# Shaping a nanobody against the putative N-acetyltransferase YsnE

The nanobody covers a mixed surface on YsnE, a bacterial putative N-acetyltransferase. A helical stretch presents aromatic and acidic side chains, a neighbouring patch carries both kinds of charge, and a loop offers glutamine, tyrosine and exposed backbone.

Target sequence: MLHYLRTTSSHSDFVALVRLLDADLKLRDGDDHAFYNQFNSIANIRHALLAYQGDTPVGCGALKAYDEQTLELKRMYVRPEYRRQGIARGLLSELERWAQELGYRQLILETGQAQPEAIALYRHSGWQLIPNYGQYAGVTNSVCMQKLLQP

Starting nanobody: EVQLVESGGGLVQPGGSLTLSCAASGFPFSLWIMAWYRQAPGKKRELVAGINSDGITKYADSVKGRFTISRDNAKNSVYLQMNSLRAEDTAVYYCAARIGDRDSPAAGWQYWGQGTLVTVSS

Co-folded model of the target and the binder:
């Protein structure tokens, strides 16, 4: 019934789910969202994860290279009608296991400060707060977190 | 502290050229999207041109073919080369900055400069 598929950013179901995520962002990202969106590259994500309920794609996530020992968790999304069913937790667990299998030492992520349920999920999954990294340096409404992986 | 400081504005005749500069500090410039906006008296601020961290550019139709946006990440600077200037290009020009790809709302442009005046008149 519920199952997960490891794939790439070229998979049409992943592209469709990312478009739903982008649509949610459009509602909150101001009048020029169409302009900003023209710059967004969905470039070469080689590690994308899909969650299926039967034949229906219901959620996704991805791992993006940050450095030789670090993957960044990106594109976490679950369709609204399938939320609060443990799907996000399952996606997170599978992505963490995949990163370990690939030999990475740690995962990092950024989420919005106004995402307390997401922050709680990550905290209860063993993620710790860290100073803002990369493009998020100086972004006061960003919360950055890290999880160290077993060697 | 974040600063965006525009320069290069002035008086120019129709058909002339002008280069605007914006010096940035206080944020990871090379990773962010930069843009130029303009506001003529009594009008809404409008997008002129933008450039992302990969150097991909976009232009408003009214300036396409006449204006060129560029960036120099070593100098934390963005430029607007304006050619074939017209009276309707008269405006205060603003530099703007926003975070690039993000999975959470960024609420538009995070930082704005104070503006530099461009006047195109004979």
């Amino acid at each position: 019934m519920l199952h997960y598929l490891r794939t790439t950013s070229s998979h049409s179901d992943f592209v469709a789910l990312v478009r739903l995520l982008d649509a949610d962002l459009k509602l909150r990202d101001g009048d020029d969202h169409a302009f900003y969106n023209q710059f967004n590259s969905i470039a070469n994500i080689r590690h994308a994860l899909l969650a299926y309920q039967g034949d229906t794609p219901v959620g996704c996530g991805a791992l993006k290279a940050y450095d030789e020992q670090t993957l960044e968790l990106k594109r976490m999304y679950v369709r609204p009608e399938y939320r609060r069913q443990g799907i996000a937790r399952g996606l997170l667990s599978e992505l963490e296991r995949w990163a370990q299998e690939l030999g990475y030492r740690q995962l990092i992520l950024e989420t919005g400060q106004a995402q307390p349920e997401a922050i709680a999920l990550y905290r209860h999954s063993g993620w710790q707060l860290i100073p803002n990294y990369g493009q998020y340096a100086g972004v006061t409404n960003s919360v950055c977190m890290q999880k160290l992986l077993q060697p | 502290e974040v600063q965006l400081v525009e320069s290069g504005g002035g008086l120019v005749q129709p058909g002339g050229s002008l280069t605007l500069s914006c010096a940035a500090s206080g944020f990871p410039f090379s990773l962010w999207i930069m843009a130029w906006y303009r506001q003529a008296p009594g009008k809404k601020r409008e997008l002129v041109a933008g450039i992302n961290s990969d150097g991909i550019t976009k232009y408003a139709d009214s300036v396409k073919g006449r204006f060129t946006i560029s960036r120099d990440n070593a100098k934390n600077s963005v430029y607007l080369q304006m050619n074939s200037l017209r009276a309707e290009d008269t405006a205060v020009y603003y530099c703007a900055a926003r975070i690039g790809d993000r999975d959470s709302p960024a609420a538009g442009w995070q930082y704005w400069g104070q503006g530099t005046l461009v006047t195109v008149s004979s």

Every structure and outcome here is a computational prediction, and none comes from an assay. Residues are numbered sequentially along each chain, not by an antibody scheme. Each mutation is made in the binder, on the best design so far, called the current lead.

## 1. Q110R

Problem: Would Q110R hurt the binder's predicted grip on the target?

Solution: No, it is predicted to improve it. Glutamine at this CDR3 position has no steady contact. Arginine forms a salt bridge with target D32, hydrogen-bonds to the backbone of target D29 and rests against target Y36. Its length and positive charge probably suit this acidic helical face, although binder R102 loses its hydrogen bonds to target N141. Q110R is carried forward.

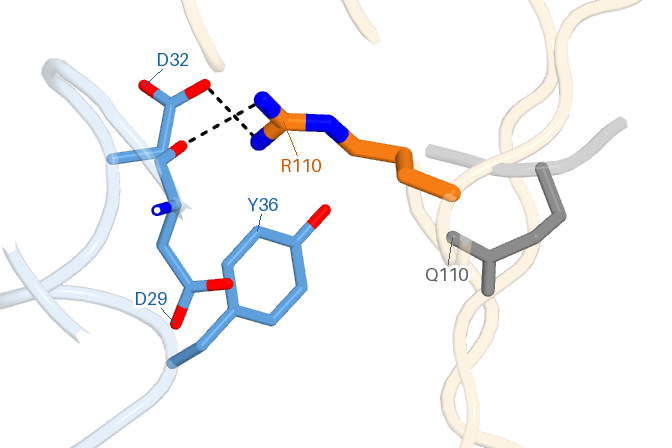
Q110R with target D29, D32 and Y36, showing the old side chain in gray, the new in orange and target residues in blue. These views use one predicted model apiece and draw its polar contacts as dashes; the discussion ignores those that don't recur across predictions.

## 2. G26L

Problem: What does G26L do to predicted affinity?

Solution: It lowers it sharply. This CDR1 glycine only grazes target G138, and the leucine variant cannot be placed reliably on the target. The loop may need glycine's small size or backbone freedom, but there are no new contacts to check this against. Glycine stays.

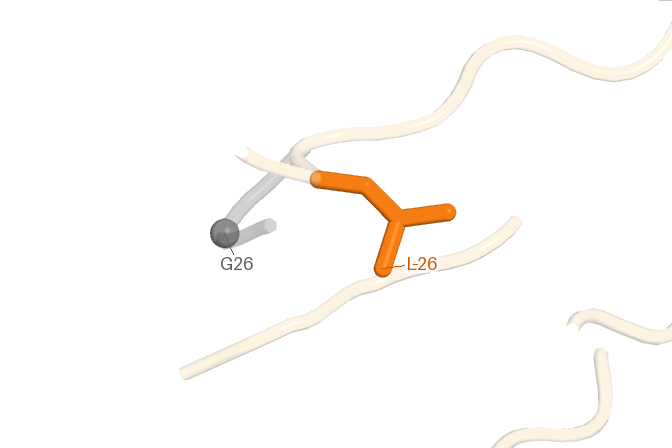
G26L laid onto the earlier design's pose, with no target residue near enough to draw.

## 3. A107P

Problem: Does A107P lose or gain predicted affinity relative to the current lead?

Solution: Neither, to any clear degree. In this CDR3 position, alanine and proline both hydrogen-bond to target N141 through their backbone, which may explain the tolerance. Binder S104 also picks up contact with target T111. The mutation is not kept.

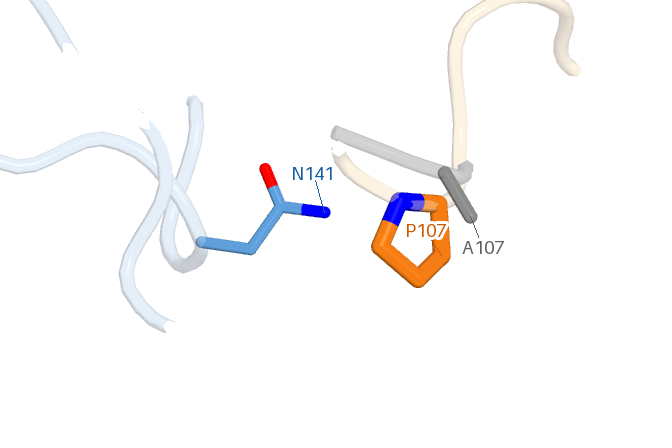
A107P beside target N141.

## 4. A106P

Problem: How does A106P stack up against the current lead on modelled binding?

Solution: Roughly level. The CDR3 alanine brushes target G112 and N141, while proline sits more fully against the latter. The extra packing on a polar side chain seems worth little, and alanine remains.

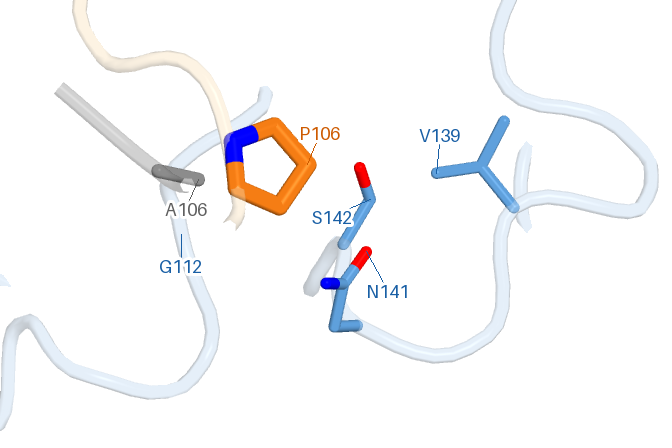
A106P with target G112, V139, N141 and S142.

## 5. W109E

Problem: Would W109E disrupt predicted binding?

Solution: No, it looks undisturbed. The CDR3 tryptophan only skims target E110, V139, N141 and S142, and glutamate keeps just a faint touch on target N141. The large ring apparently contributes little. The current lead is unchanged.

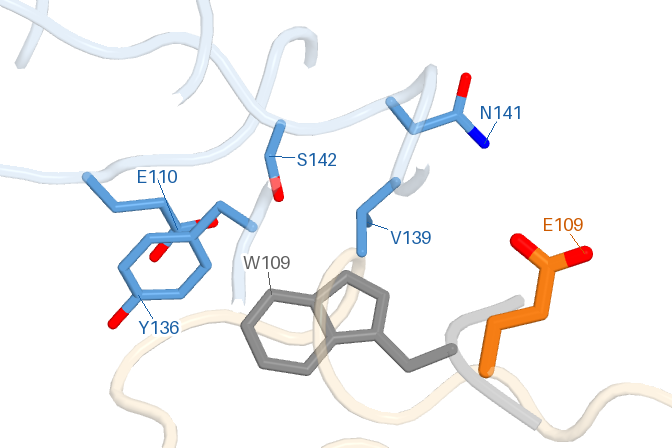
W109E with target E110, Y136, V139, N141 and S142.

## 6. P105R

Problem: Would P105R hurt the binder's modelled grip?

Solution: No, binding is expected to hold steady. The CDR3 proline lies against target L25, R28 and Q115, and its backbone hydrogen-bonds to target R28. Arginine keeps target Q115, reaches target L21 and bonds to the backbone of target M76, while binder D103 loses its salt bridge to target K74. Gains and losses plausibly cancel, and proline stays.

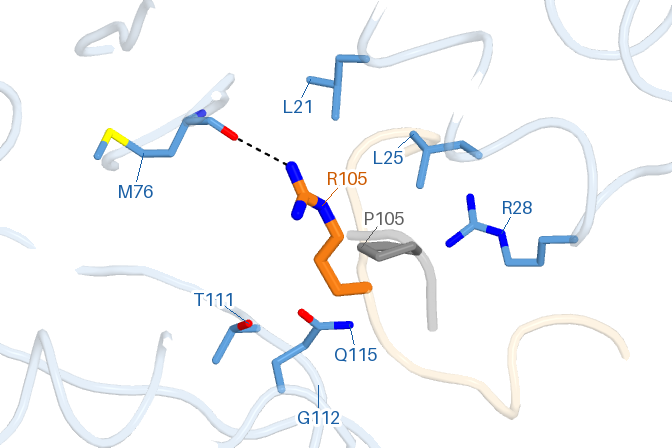
P105R with target L21, L25, R28, M76, T111, G112 and Q115.

## 7. R102Y

Problem: What does R102Y do to computed affinity?

Solution: It raises it. The CDR3 arginine touches target L25, forms a salt bridge with target D29 and bonds through its backbone to target R75. Tyrosine gives up those polar links and nestles against target L25, Y36 and N40. Binder L47 also gains contact with target D32 and Y36. An aromatic ring seems to fit this partly hydrophobic surface well enough to outweigh the lost charge pair. R102Y joins the current lead.

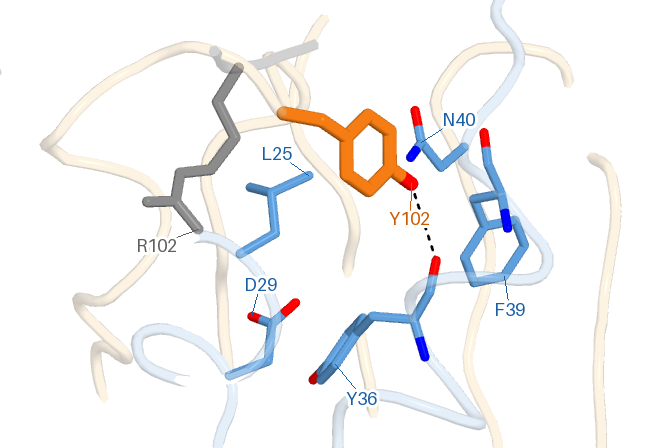
R102Y with target L25, D29, Y36, F39 and N40.

## 8. A106Y

Problem: Does A106Y lose or gain predicted affinity?

Solution: It loses affinity in the prediction. In the current lead, this CDR3 alanine lightly touches target V139 and S142. Tyrosine presses on target G112 and N141 and hydrogen-bonds to the backbone of target Q113 and A114. However, binder D101 loses its packing against target Y136, and binder D103 its bond to the backbone of target R75. The bulky ring may win its own contacts at the expense of the rest of the loop. It is not kept.

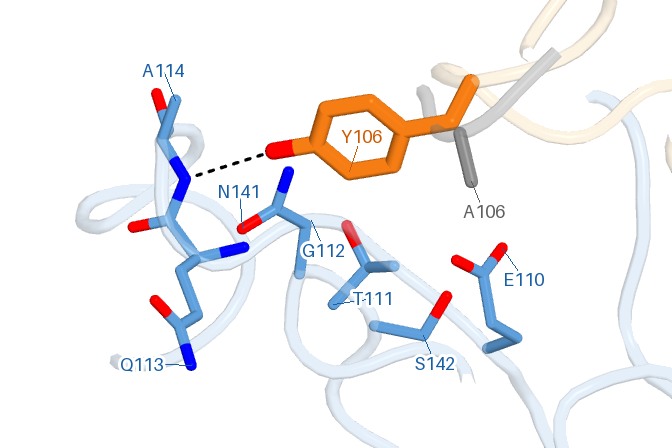
A106Y with target E110, T111, G112, Q113, A114, N141 and S142.

## 9. A107S

Problem: How does A107S compare with the current lead on predicted binding?

Solution: About even. The CDR3 alanine is now modelled at the fringe of target L25 and D29, and serine is similarly marginal beside target R28 and D29. Its hydroxyl finds no steady partner, so there seems little to gain. Alanine stays.

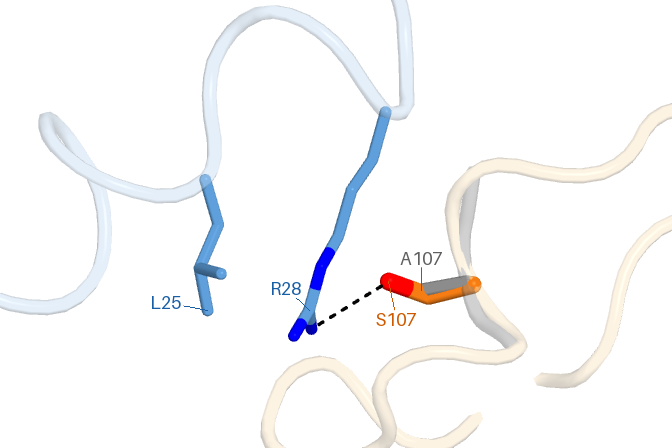
A107S with target L25 and R28.

## 10. W109Q

Problem: Would W109Q disrupt modelled binding?

Solution: No, it is predicted to enhance it. The CDR3 tryptophan now leans on target N141, whereas glutamine has no lasting target contact. Elsewhere, binder I56 meets target F39 and the backbone of binder Y102 bonds to target R28, while binder P105 leaves target T111 and G112.

The benefit is probably indirect, through a resettled loop. Glutamate brought no gain here in an earlier lead, so removing the ring may not be the whole explanation. W109Q is carried forward.

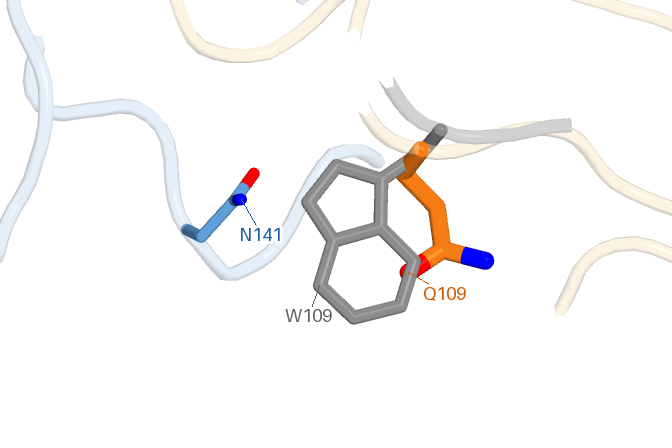
W109Q beside target N141.

## 11. I33E

Problem: Would I33E hurt the binder's predicted grip?

Solution: Yes, it is expected to weaken binding greatly. The CDR1 isoleucine packs against target Y36 and F39, which glutamate hardly reaches. Binder Y102 also loses contact with target D29 and H33. A carboxylate is costly to remove from water and is probably a poor partner for these aromatic rings. Isoleucine stays.

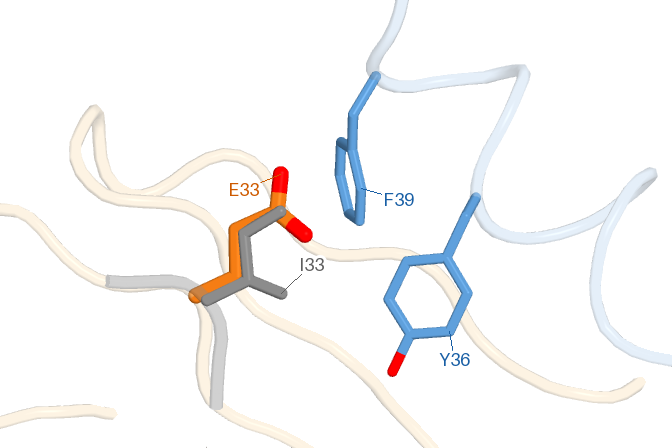
I33E with target Y36 and F39.

## 12. Y111M

Problem: What does Y111M do to predicted affinity?

Solution: It leaves it essentially unchanged. This tyrosine at the end of CDR3 only grazes target V139, and methionine makes no steady contact. The position appears peripheral, and the mutation is not adopted.

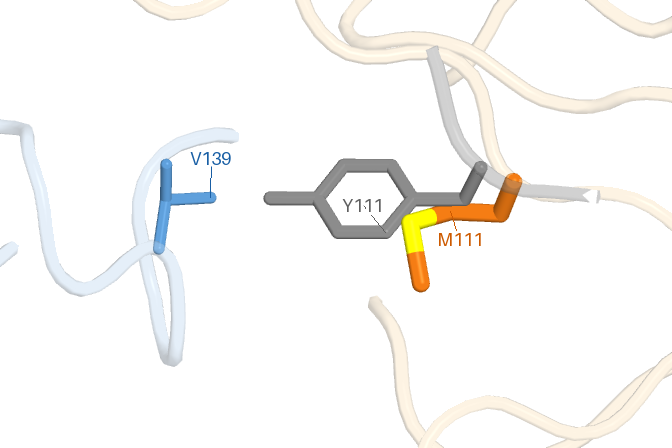
Y111M beside target V139.

## 13. A107Q

Problem: Does A107Q lose or gain computed affinity relative to the current lead?

Solution: It is predicted to lose affinity. The CDR3 alanine scarcely meets target R28. Glutamine settles against target L25, but binder Y102 loses that same partner, and binder I56 leaves target F39. Proline and serine were tolerated in earlier leads, so the longer side chain may be competing with the binder's tyrosine for space. Alanine is retained.

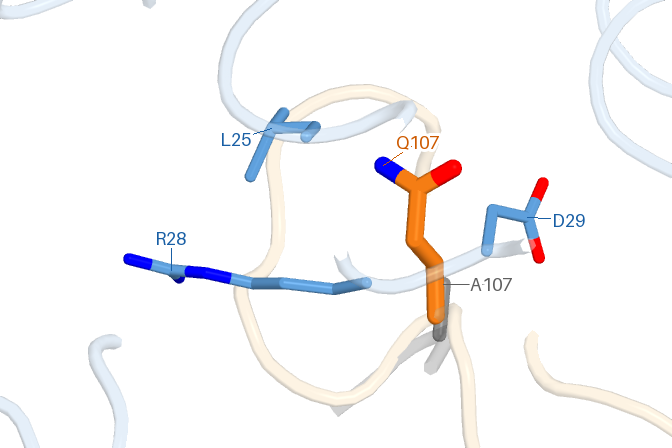
A107Q with target L25, R28 and D29.

## 14. D103N

Problem: How does D103N stack up against the current lead on modelled binding?

Solution: Behind it. The CDR3 aspartate forms a salt bridge with target R75 and a hydrogen bond with target N40. Asparagine instead bonds to the backbone of target L73, R75 and E110 and lies against target K74. Binder D101 takes up a salt bridge with target R75, but binder L47 loses target D32 and Y36. Removing the charge seems to shift the pose, and the new hydrogen bonds do not compensate. Aspartate stays.

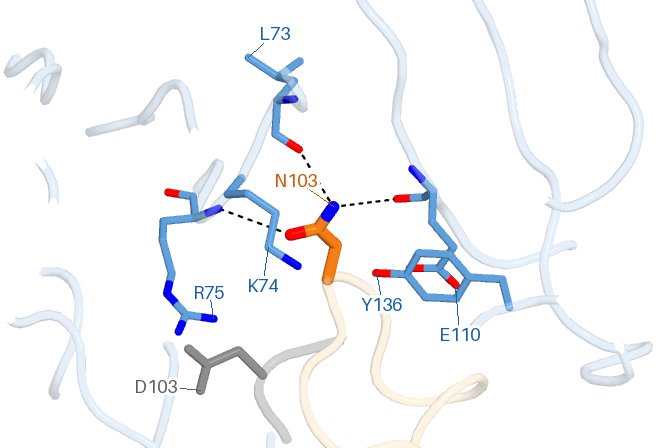
D103N, with the old binder laid onto the new pose, beside target L73, K74, R75, E110 and Y136.

## 15. Y111A

Problem: Would Y111A disrupt predicted binding?

Solution: No, it appears undisturbed. Alanine gives up the CDR3 tyrosine's glancing contact with target V139. Binder D103 comes near the like-charged target D22 without evident cost. As with methionine, the ring seems dispensable at the interface. The current lead stands.

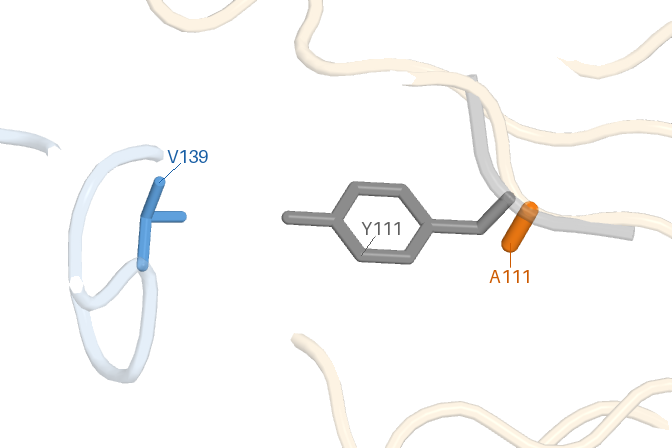
Y111A beside target V139.

## 16. I33G

Problem: Would I33G hurt the binder's modelled grip?

Solution: Yes, binding is predicted to weaken. Glycine removes the CDR1 isoleucine's packing against target Y36 and F39, and binder Y102 loses target L25. Together with I33E, this suggests that losing hydrophobic bulk here is costly and that putting a negative charge in its place is worse. Isoleucine is kept.

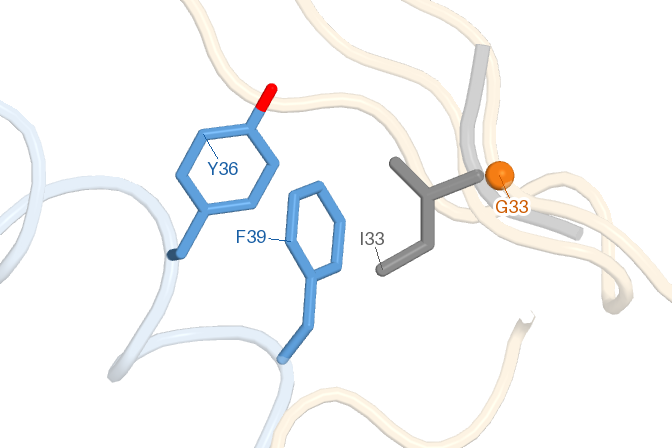
I33G with target Y36 and F39.

## The resulting design

The best design carries Q110R, R102Y and W109Q. Its predicted binding is far better than that of the starting nanobody, with moderate confidence in the modelled interface.

Final sequence: EVQLVESGGGLVQPGGSLTLSCAASGFPFSLWIMAWYRQAPGKKRELVAGINSDGITKYADSVKGRFTISRDNAKNSVYLQMNSLRAEDTAVYYCAARIGDYDSPAAGQRYWGQGTLVTVSS

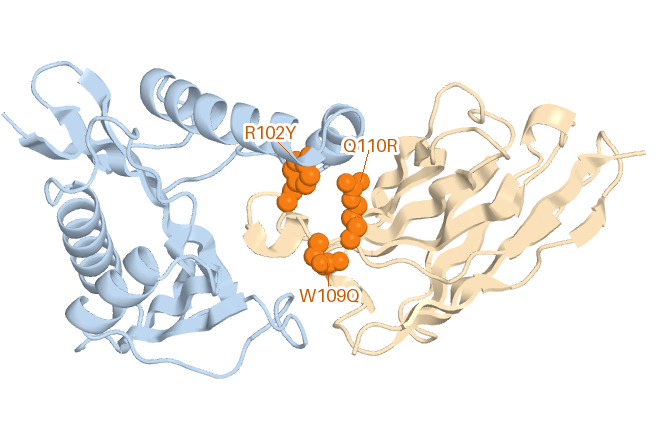
The whole final complex, with the target pale blue, the binder pale orange and the side chains that differ from the start as orange spheres.

## What YsnE wants from a binder

The predictions favor hydrophobic cover for the target's helical face. Binder I33 meets target Y36 and F39, supported by binder L47 and I56, while aromatic binder Y102 spans target L25 and Y36. On the target's loop, binder P28, L31, W32 and I99 gather around target Q135, though no variant tests them.

They also favor complementary charges: arginine at binder position 110 for target D32, and aspartate at binder position 103 for target R75. Binder R98, also untested, pairs with target D29. Glutamine is preferred to tryptophan at binder position 109, apparently for indirect reasons, while binder position 111 tolerates both substitutions tried.

In the binder, the predictions argue against glutamate or glycine at 33, leucine at 26, asparagine at 103, tyrosine at 106 and glutamine at 107. The last three all make new contacts and still fall behind, so a mutation is best judged by what happens across the whole interface.